Stepwise mutation of a nanobody against ribosomal protein bS6

The target is bacterial small ribosomal subunit protein bS6: MRHYETTFILRPNLGEDQFTEIIDRTTAIINGDEGSIICLDRWGIKRLAYEINKEVQGYYVYLNYAAPGKTVDEIERIFRIDDRVLRYLTVKLGDSMNAAAIEAEKQRIAEKAAAREKALSEDAENDEFDSEELEDEANQE

The starting nanobody, numbered sequentially along its chain, is: QLQLVESGGGLVQAGGSMRLSCAASRNIFGVSMGWHRQAPGKQRELVAKIHTYRDEYADSVKGRFTISRDNTKNTVYLQMNSLKVEDTAVYYCAAYDGFDKKSYWGQGTQVTVSS

Here is the predicted structure of the unmutated complex.
Amino acid sequence: MRHYETTFILRPNLGEDQFTEIIDRTTAIINGDEGSIICLDRWGIKRLAYEINKEVQGYYVYLNYAAPGKTVDEIERIFRIDDRVLRYLTVKLGDSMNAAAIEAEKQRIAEKAAAREKALSEDAENDEFDSEELEDEANQE
Amino acid sequence: QLQLVESGGGLVQAGGSMRLSCAASRNIFGVSMGWHRQAPGKQRELVAKIHTYRDEYADSVKGRFTISRDNTKNTVYLQMNSLKVEDTAVYYCAAYDGFDKKSYWGQGTQVTVSS
């Protein structure tokens, strides 16, 4: 199994049902080739760097996964023929992942995501804490 | 197309800390962001790089510097701790957008570490 990440951008006006359909189809291809989903992030609607097919926004999806190279070829083939997909980019991160490495990577990404959330919460509390009133530090983000 | 503006540089004593900021002119989702530095008479070198959930550091700064990003503010940070005189350089923010295969650079900010 090789380690990949794919970022794909969907038309913004599809709605949640179609976003889910495209994502589920993509993950089903990976799982059907005995691959593993390491991380799936729906980054949501963002402004594009430039207009693509009359769209100035797109729905961004980040997918981190382990799969054979043929799986990537099929995912990208389907993206190329689907008018709902504005752009996609796949980066190969590594040549070999066993089951232990896959689980370790899932844990590593989860820890970084949790640390990022904690850092953002502390920055918000620090801004409020500069007021003249002291507040309990039990605030959770 | 993507503009990068650094801030936060200046003079600091050895052993001190400093945080650099890099503001981007548009969203940086999926964009690889990083910091490079160039000391007088030396080649520009990578200091730290961040892409989504992966970060990399030059060996000379591991354990002392931390790169982070706030995608909601389109900003990348470099927290520099335990600064050494050898860290004195112009620090450049850099971005690589794999979709258009282009690199973008800021104008740089001077960091000077005095003993």

All structures and outcomes here are predictions from models, and none has been checked by experiment.

Step 1 makes Phe29→Ile + Gly98→Leu in the binder. Phe29, in CDR1, rests against target Trp43 and Lys46, while Gly98, in CDR3, only grazes target Leu89. Predicted binding is weaker, and the starting design remains the running best. The variant cannot be placed reliably on the target, so contacts offer no explanation.

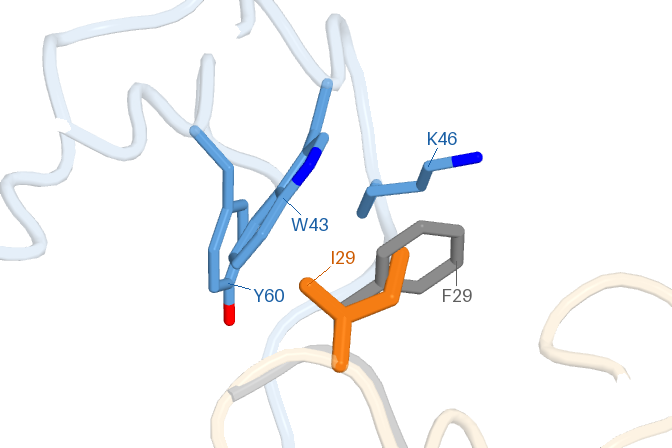
Phe29→Ile beside target Trp43, Lys46 and Tyr60, with the old side chain gray, the new one orange and target residues blue. Dashes in these pictures mark polar contacts in a single prediction; some don't hold up in repeat predictions, and the text doesn't count them.

Step 2 tries Thr52→Val + Phe99→Glu. Thr52, in CDR2, touches target Trp43 and Tyr62; Phe99, in CDR3, sits among target Thr7, Ile9, Arg87, Tyr88 and Leu89. The variant is far inferior by the score and is dropped. No dependable pose emerges, plausibly because a carboxylate is costly to bury in the largely nonpolar patch that held the ring.

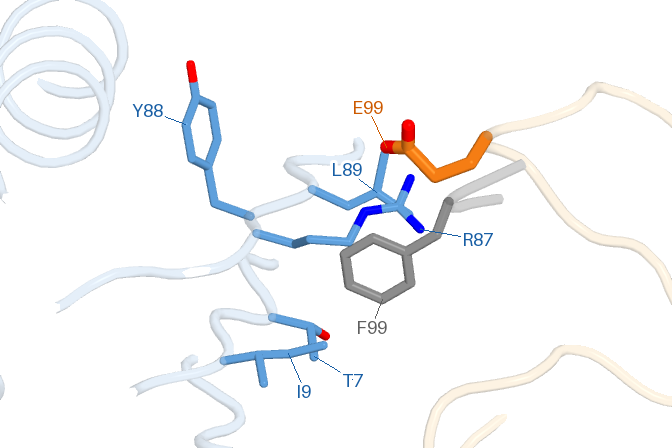
Phe99→Glu overlaid on the earlier design's pose, with target Thr7, Ile9, Arg87, Tyr88 and Leu89.

Step 3 takes Gly98→Leu alone, at the glycine that brushes target Leu89. Predicted binding is essentially unchanged, and the mutation is not kept. The leucine now packs against target Leu89 and the pose shifts, for no net gain. Since it is harmless alone, the loss in step 1 probably involves binder Ile29.

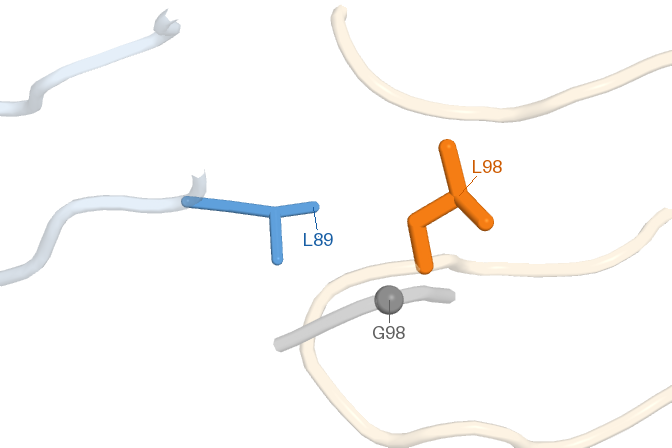
Gly98→Leu beside target Leu89.

Step 4 makes Arg26→Tyr + Phe29→Asp in CDR1, where Arg26 lies against target Ala49 and Phe29 against target Trp43 and Lys46. The variant is about level by the score, so the running best stands. In a shifted pose, Tyr26 still meets target Ala49, and Asp29 touches target Trp43 and forms a salt bridge with target Lys46. That charge pair may make up for the lost ring.

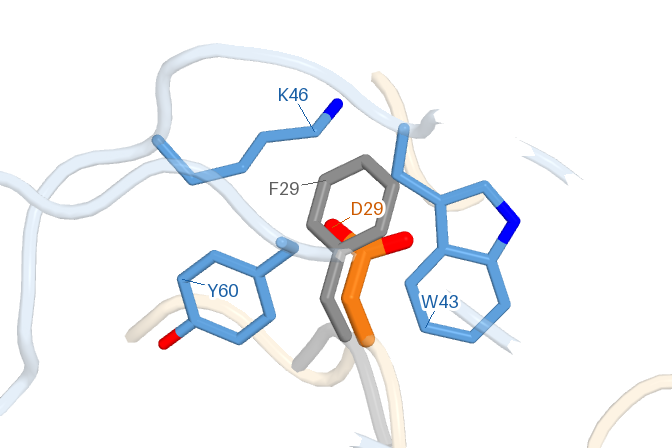
Phe29→Asp with target Trp43, Lys46 and Tyr60.

Step 5 combines Phe29→Leu + Thr52→Val + Gly98→Leu. On the target, Phe29 contacts Trp43 and Lys46, Thr52 contacts Trp43 and Tyr62, and Gly98 just reaches Leu89. The modelled interface improves, and all three mutations enter the running best. Leu29 adds target Tyr60 to its neighbours, Val52 retains its packing and gains a backbone hydrogen bond to target Arg116, and Leu98 meets target Leu89. Leu98 was neutral alone, so a better fit against the target's aromatic rings is a plausible cause, though no single mutation can be credited.

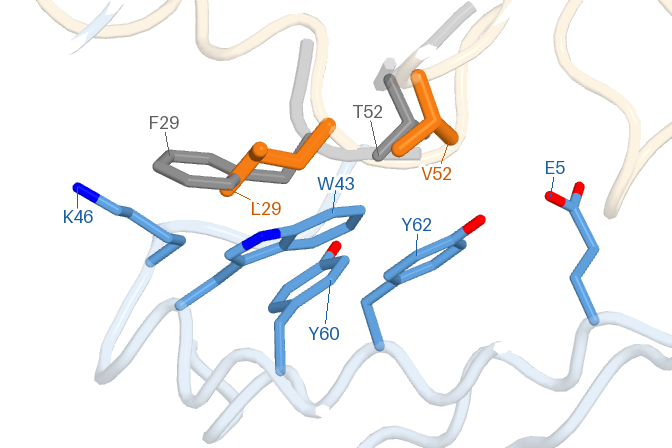
Thr52→Val + Phe29→Leu with target Glu5, Trp43, Lys46, Tyr60 and Tyr62.

Step 6 tries Asp55→Tyr + Asp97→Asn. Asp55, in CDR2, forms a salt bridge with target Lys112, while Asp97, in CDR3, has no consistent partner. This is expected to be a weaker binder and is set aside. Tyr55 lies against target Lys112 without pairing its charge, a likely cost, and Asn97 grazes target Ala49. Target Arg116 now hydrogen-bonds to binder Tyr53 instead of the Val52 backbone.

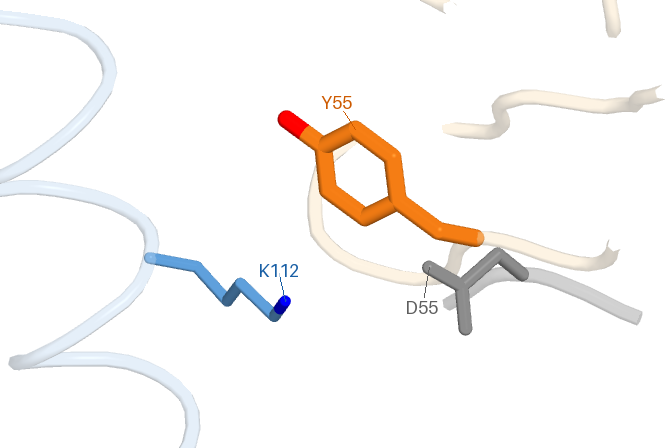
Asp55→Tyr beside target Lys112.

Step 7 makes Glu56→Asp + Phe99→Trp. Glu56, in CDR2, makes no lasting contact; Phe99 covers target Thr7, Ile9, Arg87, Tyr88 and Leu89, with a backbone hydrogen bond to Arg87. Predicted binding is stronger, and both mutations are carried forward. Trp99 keeps the same partners, and Asp56 still has none. The larger indole may fill the patch more fully, although the two mutations are not separated here.

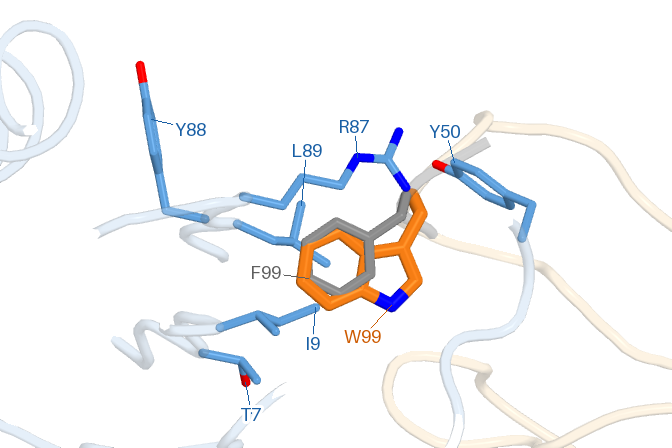
Phe99→Trp among target Thr7, Ile9, Tyr50, Arg87, Tyr88 and Leu89.

Step 8 tries Trp99→Phe + Lys102→Val in CDR3. Trp99 occupies that same patch, and Lys102 has no regular contact with the target. The modelled interface deteriorates sharply, and neither mutation is kept. The pose shifts, Phe99 only skims target Leu89, and CDR1 loses contacts with target Trp43, Arg47 and Ala49, though CDR2 gains some with target Glu5 and Lys112. Phenylalanine sat well here earlier, so losing Lys102 may contribute, perhaps by altering the loop's shape.

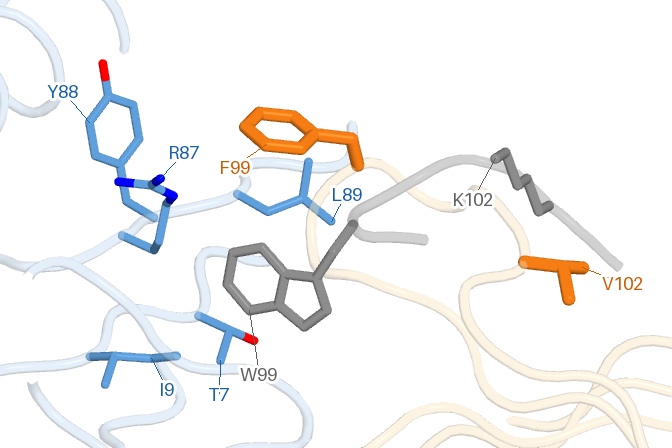
Trp99→Phe + Lys102→Val with target Thr7, Ile9, Arg87, Tyr88 and Leu89.

Step 9 makes Ile50→Val + Leu98→Ile. Ile50, in CDR2, lightly touches target Arg116, and Leu98 rests on target Leu89. The result is inferior by the score and is discarded. Both new residues keep those contacts, while binder His51 loses its packing on target Glu5 and binder Arg69 meets target Arg116. These small differences do not clearly explain the loss.

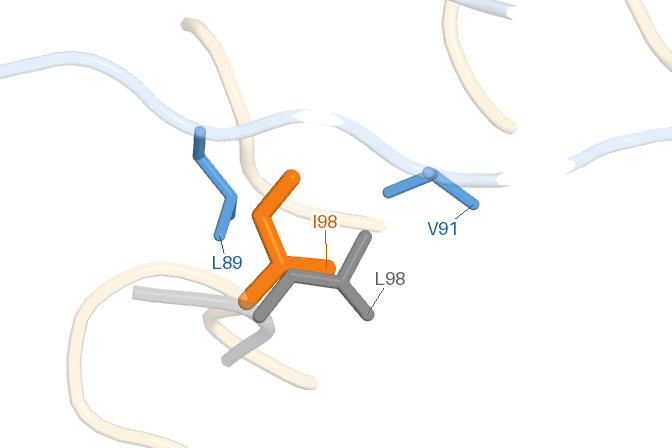
Leu98→Ile beside target Leu89 and Val91.

Step 10 tries Gly30→Val, at a CDR1 glycine in marginal contact with target Leu89. Predicted binding stays about the same, and glycine is retained. Val30 reaches target Thr7, but binder His51 stops packing against target Glu5 and Trp99 loses its backbone hydrogen bond to target Arg87. The gain and the losses may cancel.

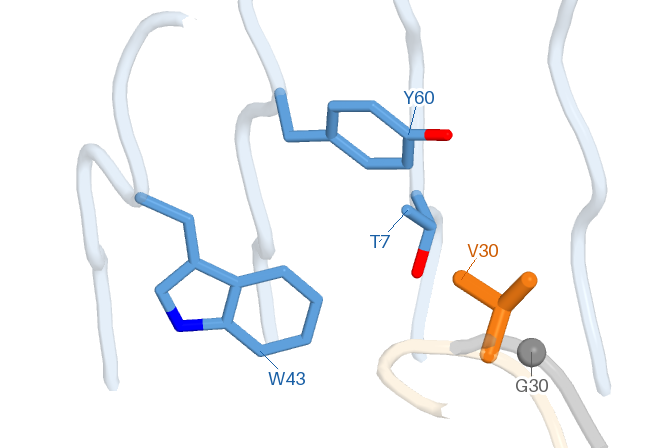
Gly30→Val with target Thr7, Trp43 and Tyr60.

Step 11 combines Leu29→His + Val52→Ile + Tyr53→Asp. Leu29 and Val52 together cover target Trp43, Lys46, Tyr60 and Tyr62. Tyr53, in CDR2, hydrogen-bonds to target Asp41, has a backbone hydrogen bond to target Arg108, and lies against target Tyr62, Ile109, Ala113 and Arg116. The variant is expected to be a weaker binder and is not adopted. In a shifted pose, His29 and Ile52 keep their neighbours, but Asp53 has only a salt bridge to target Arg108. Losing the tyrosine's broad packing is the likeliest cost.

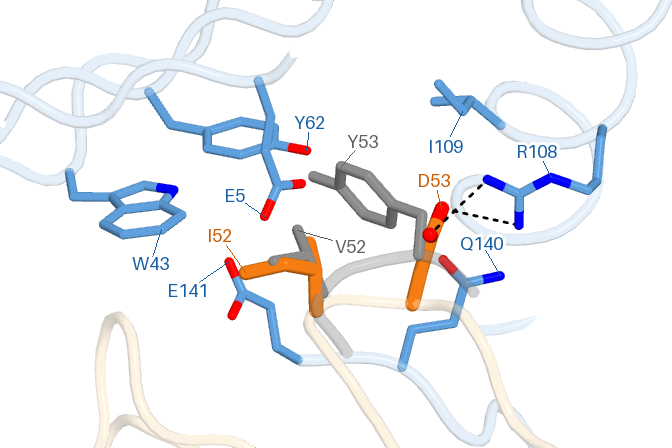
Tyr53→Asp + Val52→Ile with target residues including Trp43, Tyr62, Arg108 and Ile109.

Step 12 makes Tyr53→Gln + Trp99→Asp. Tyr53 bridges the target's sheet at Tyr62 and its helix at Ile109, while Trp99 covers the patch around target Ile9 and Leu89. Predicted binding is much weaker, leaving the running best in place. There is no trustworthy pose, as might follow from replacing two well-packed rings with smaller polar groups.

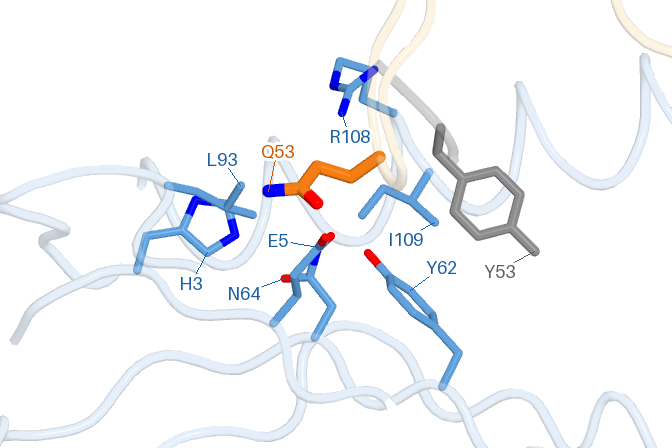
Tyr53→Gln overlaid on the earlier design's pose, with target residues including Glu5, Tyr62, Arg108 and Ile109.

Step 13 tries Val52→Thr + Lys102→Pro. Val52 sits against target Trp43 and Tyr62, with its backbone bond to target Arg116; Lys102 has no stable partner. By the score this variant is far inferior, and it is dropped. Its placement is uncertain. The starting design tolerated Thr52, so suspicion falls on proline constraining the CDR3 backbone.

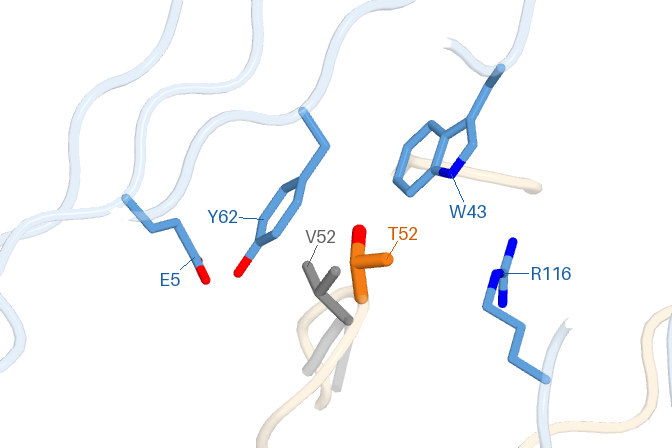
Val52→Thr with target Glu5, Trp43, Tyr62 and Arg116.

Step 14 makes Leu98→Trp, where the leucine contacts target Leu89. The variant is superior by the score and becomes the running best. Trp98 spans target Leu89 and Val91, suggesting that a broad ring suits this hydrophobic stretch of strand. The gain belongs to this one mutation, but the pose is also different, so local packing may be only part of the reason.

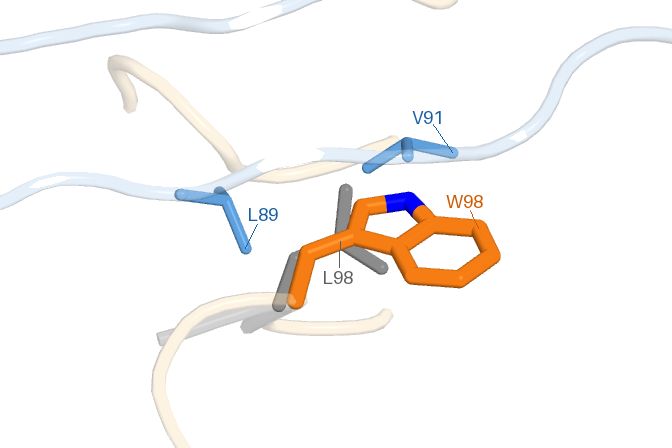
Leu98→Trp beside target Leu89 and Val91.

Step 15 tries Val52→Thr + Trp98→Leu. Val52 contacts target Trp43, Tyr62 and Arg116, and Trp98 covers target Leu89 and Val91. The modelled interface deteriorates, so both mutations are discarded. As the pose shifts, Thr52 hydrogen-bonds to target Glu5 and Tyr62 but leaves Trp43 and Arg116. Leu98 misses target Val91, while Trp99 regains a backbone bond to target Arg87. The added hydrogen bonds apparently do not repay the lost packing.

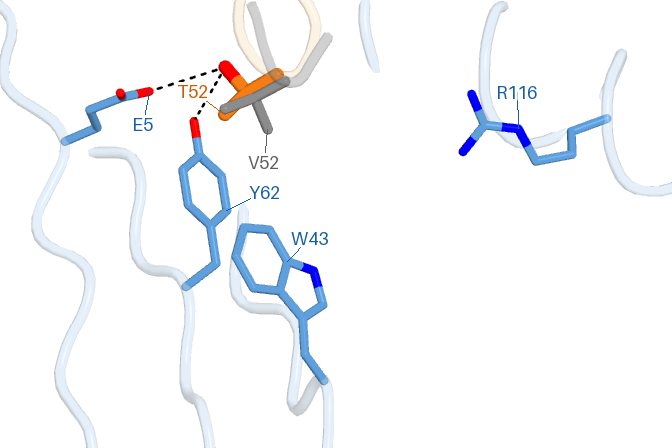
Val52→Thr among target Glu5, Trp43, Tyr62 and Arg116.

Step 16 makes Arg54→Tyr + Trp99→Asp. Arg54, in CDR2, only brushes target Leu93 and Arg108, whereas Trp99 lies on target Thr7, Ile9, Arg87, Tyr88 and Leu89. This is expected to be a much weaker binder and is not kept. No reliable pose is found. Every variant with an acid at binder position 99 behaves this way, which points to that charge, although it never appears alone.

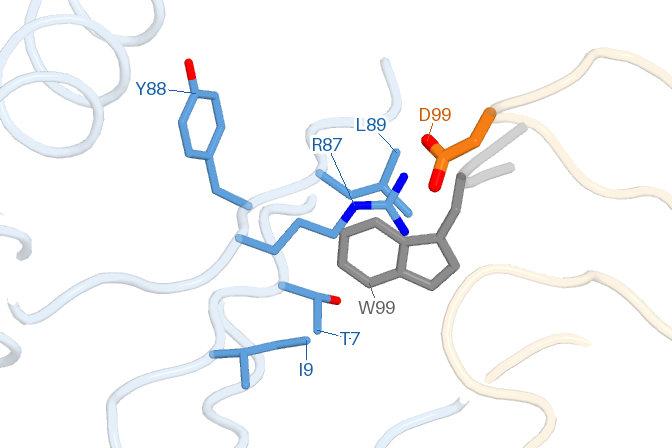
Trp99→Asp overlaid on the earlier design's pose, with target Thr7, Ile9, Arg87, Tyr88 and Leu89.

Step 17 tries Val52→Phe, at the valine lying against target Trp43 and Tyr62. Predicted binding is weaker, and valine stays. Phe52 keeps those partners and the backbone bond to target Arg116, and it adds target Glu5, but in a different pose. The ring may be too bulky to fit without moving the rest of the binder.

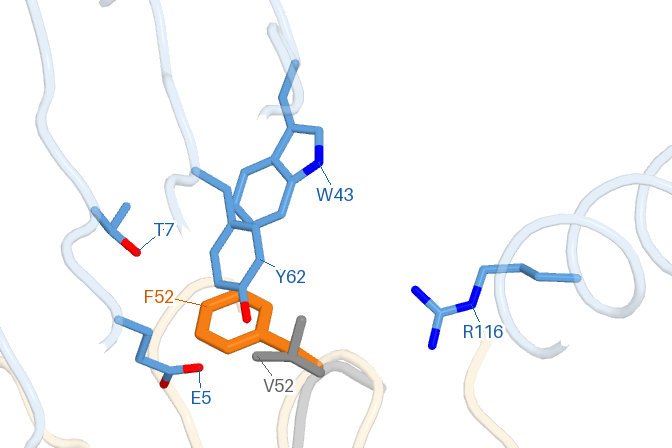
Val52→Phe with target Glu5, Thr7, Trp43, Tyr62 and Arg116.

Step 18 combines Asn27→Asp + Ile50→Trp + Val52→Thr. Asn27, in CDR1, hydrogen-bonds to target Tyr60 and the backbone of target Arg47; Ile50 grazes target Arg116; Val52 rests on target Trp43 and Tyr62. The modelled interface deteriorates greatly, and the running best is unchanged. The variant has no convincing pose. A lost hydrogen-bond donor at binder position 27 or crowding at 50 could be responsible, but the effects cannot be separated.

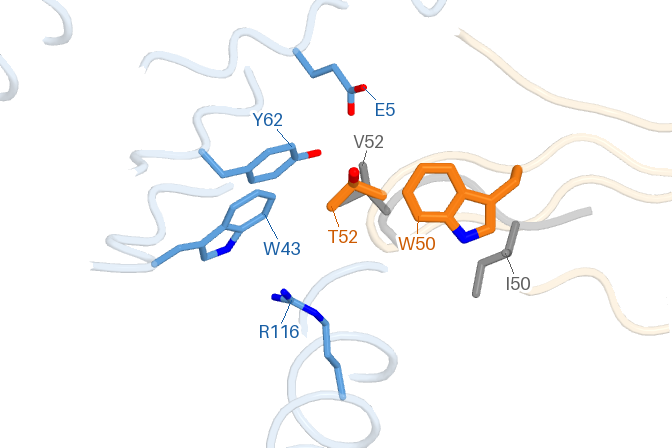
Val52→Thr + Ile50→Trp with target Glu5, Trp43, Tyr62 and Arg116.

The best design overall comes from step 14 and carries Phe29→Leu + Thr52→Val + Glu56→Asp + Gly98→Trp + Phe99→Trp. It is far superior to the start by the score, and its interface is predicted with confidence.

Its sequence is: QLQLVESGGGLVQAGGSMRLSCAASRNILGVSMGWHRQAPGKQRELVAKIHVYRDDYADSVKGRFTISRDNTKNTVYLQMNSLKVEDTAVYYCAAYDWWDKKSYWGQGTQVTVSS

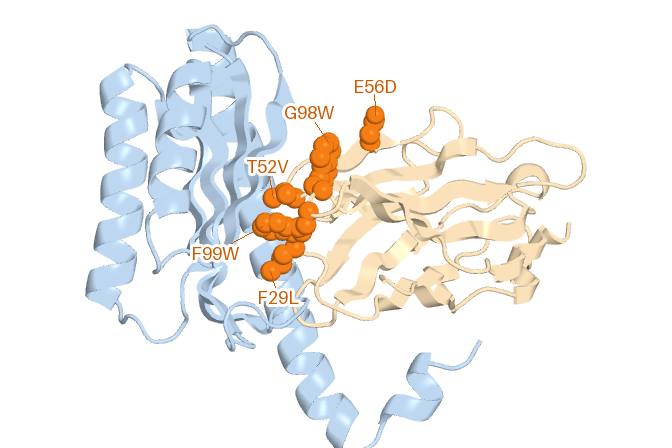
The whole final complex, with the target pale blue, the binder pale orange and side chains that differ from the start as orange spheres.

The predictions favor a binder that covers the target's sheet with hydrophobic side chains of suitable size. In CDR3, that means tryptophan at 98, over target Leu89 and Val91, and at 99, on the patch around target Ile9 and Tyr88. Near target Trp43, Tyr60 and Tyr62, they favor smaller aliphatic residues, binder Leu29 and Val52, though these arrived together. Binder Tyr53 links the sheet to the target's helix, offering both a ring and a hydrogen bond to target Asp41. Polar contacts complete the modelled interface: binder Asn27 with target Arg47 and Tyr60, binder His51 with target Glu5, and binder Asp55 with target Lys112.

The predictions disfavor phenylalanine at binder position 52. On the less direct evidence of combined mutations, they also argue against an acid at 99, isoleucine at 29, a small polar residue at 53, removing the charge at 55, and replacing binder Lys102, even though it makes no lasting contact with the target.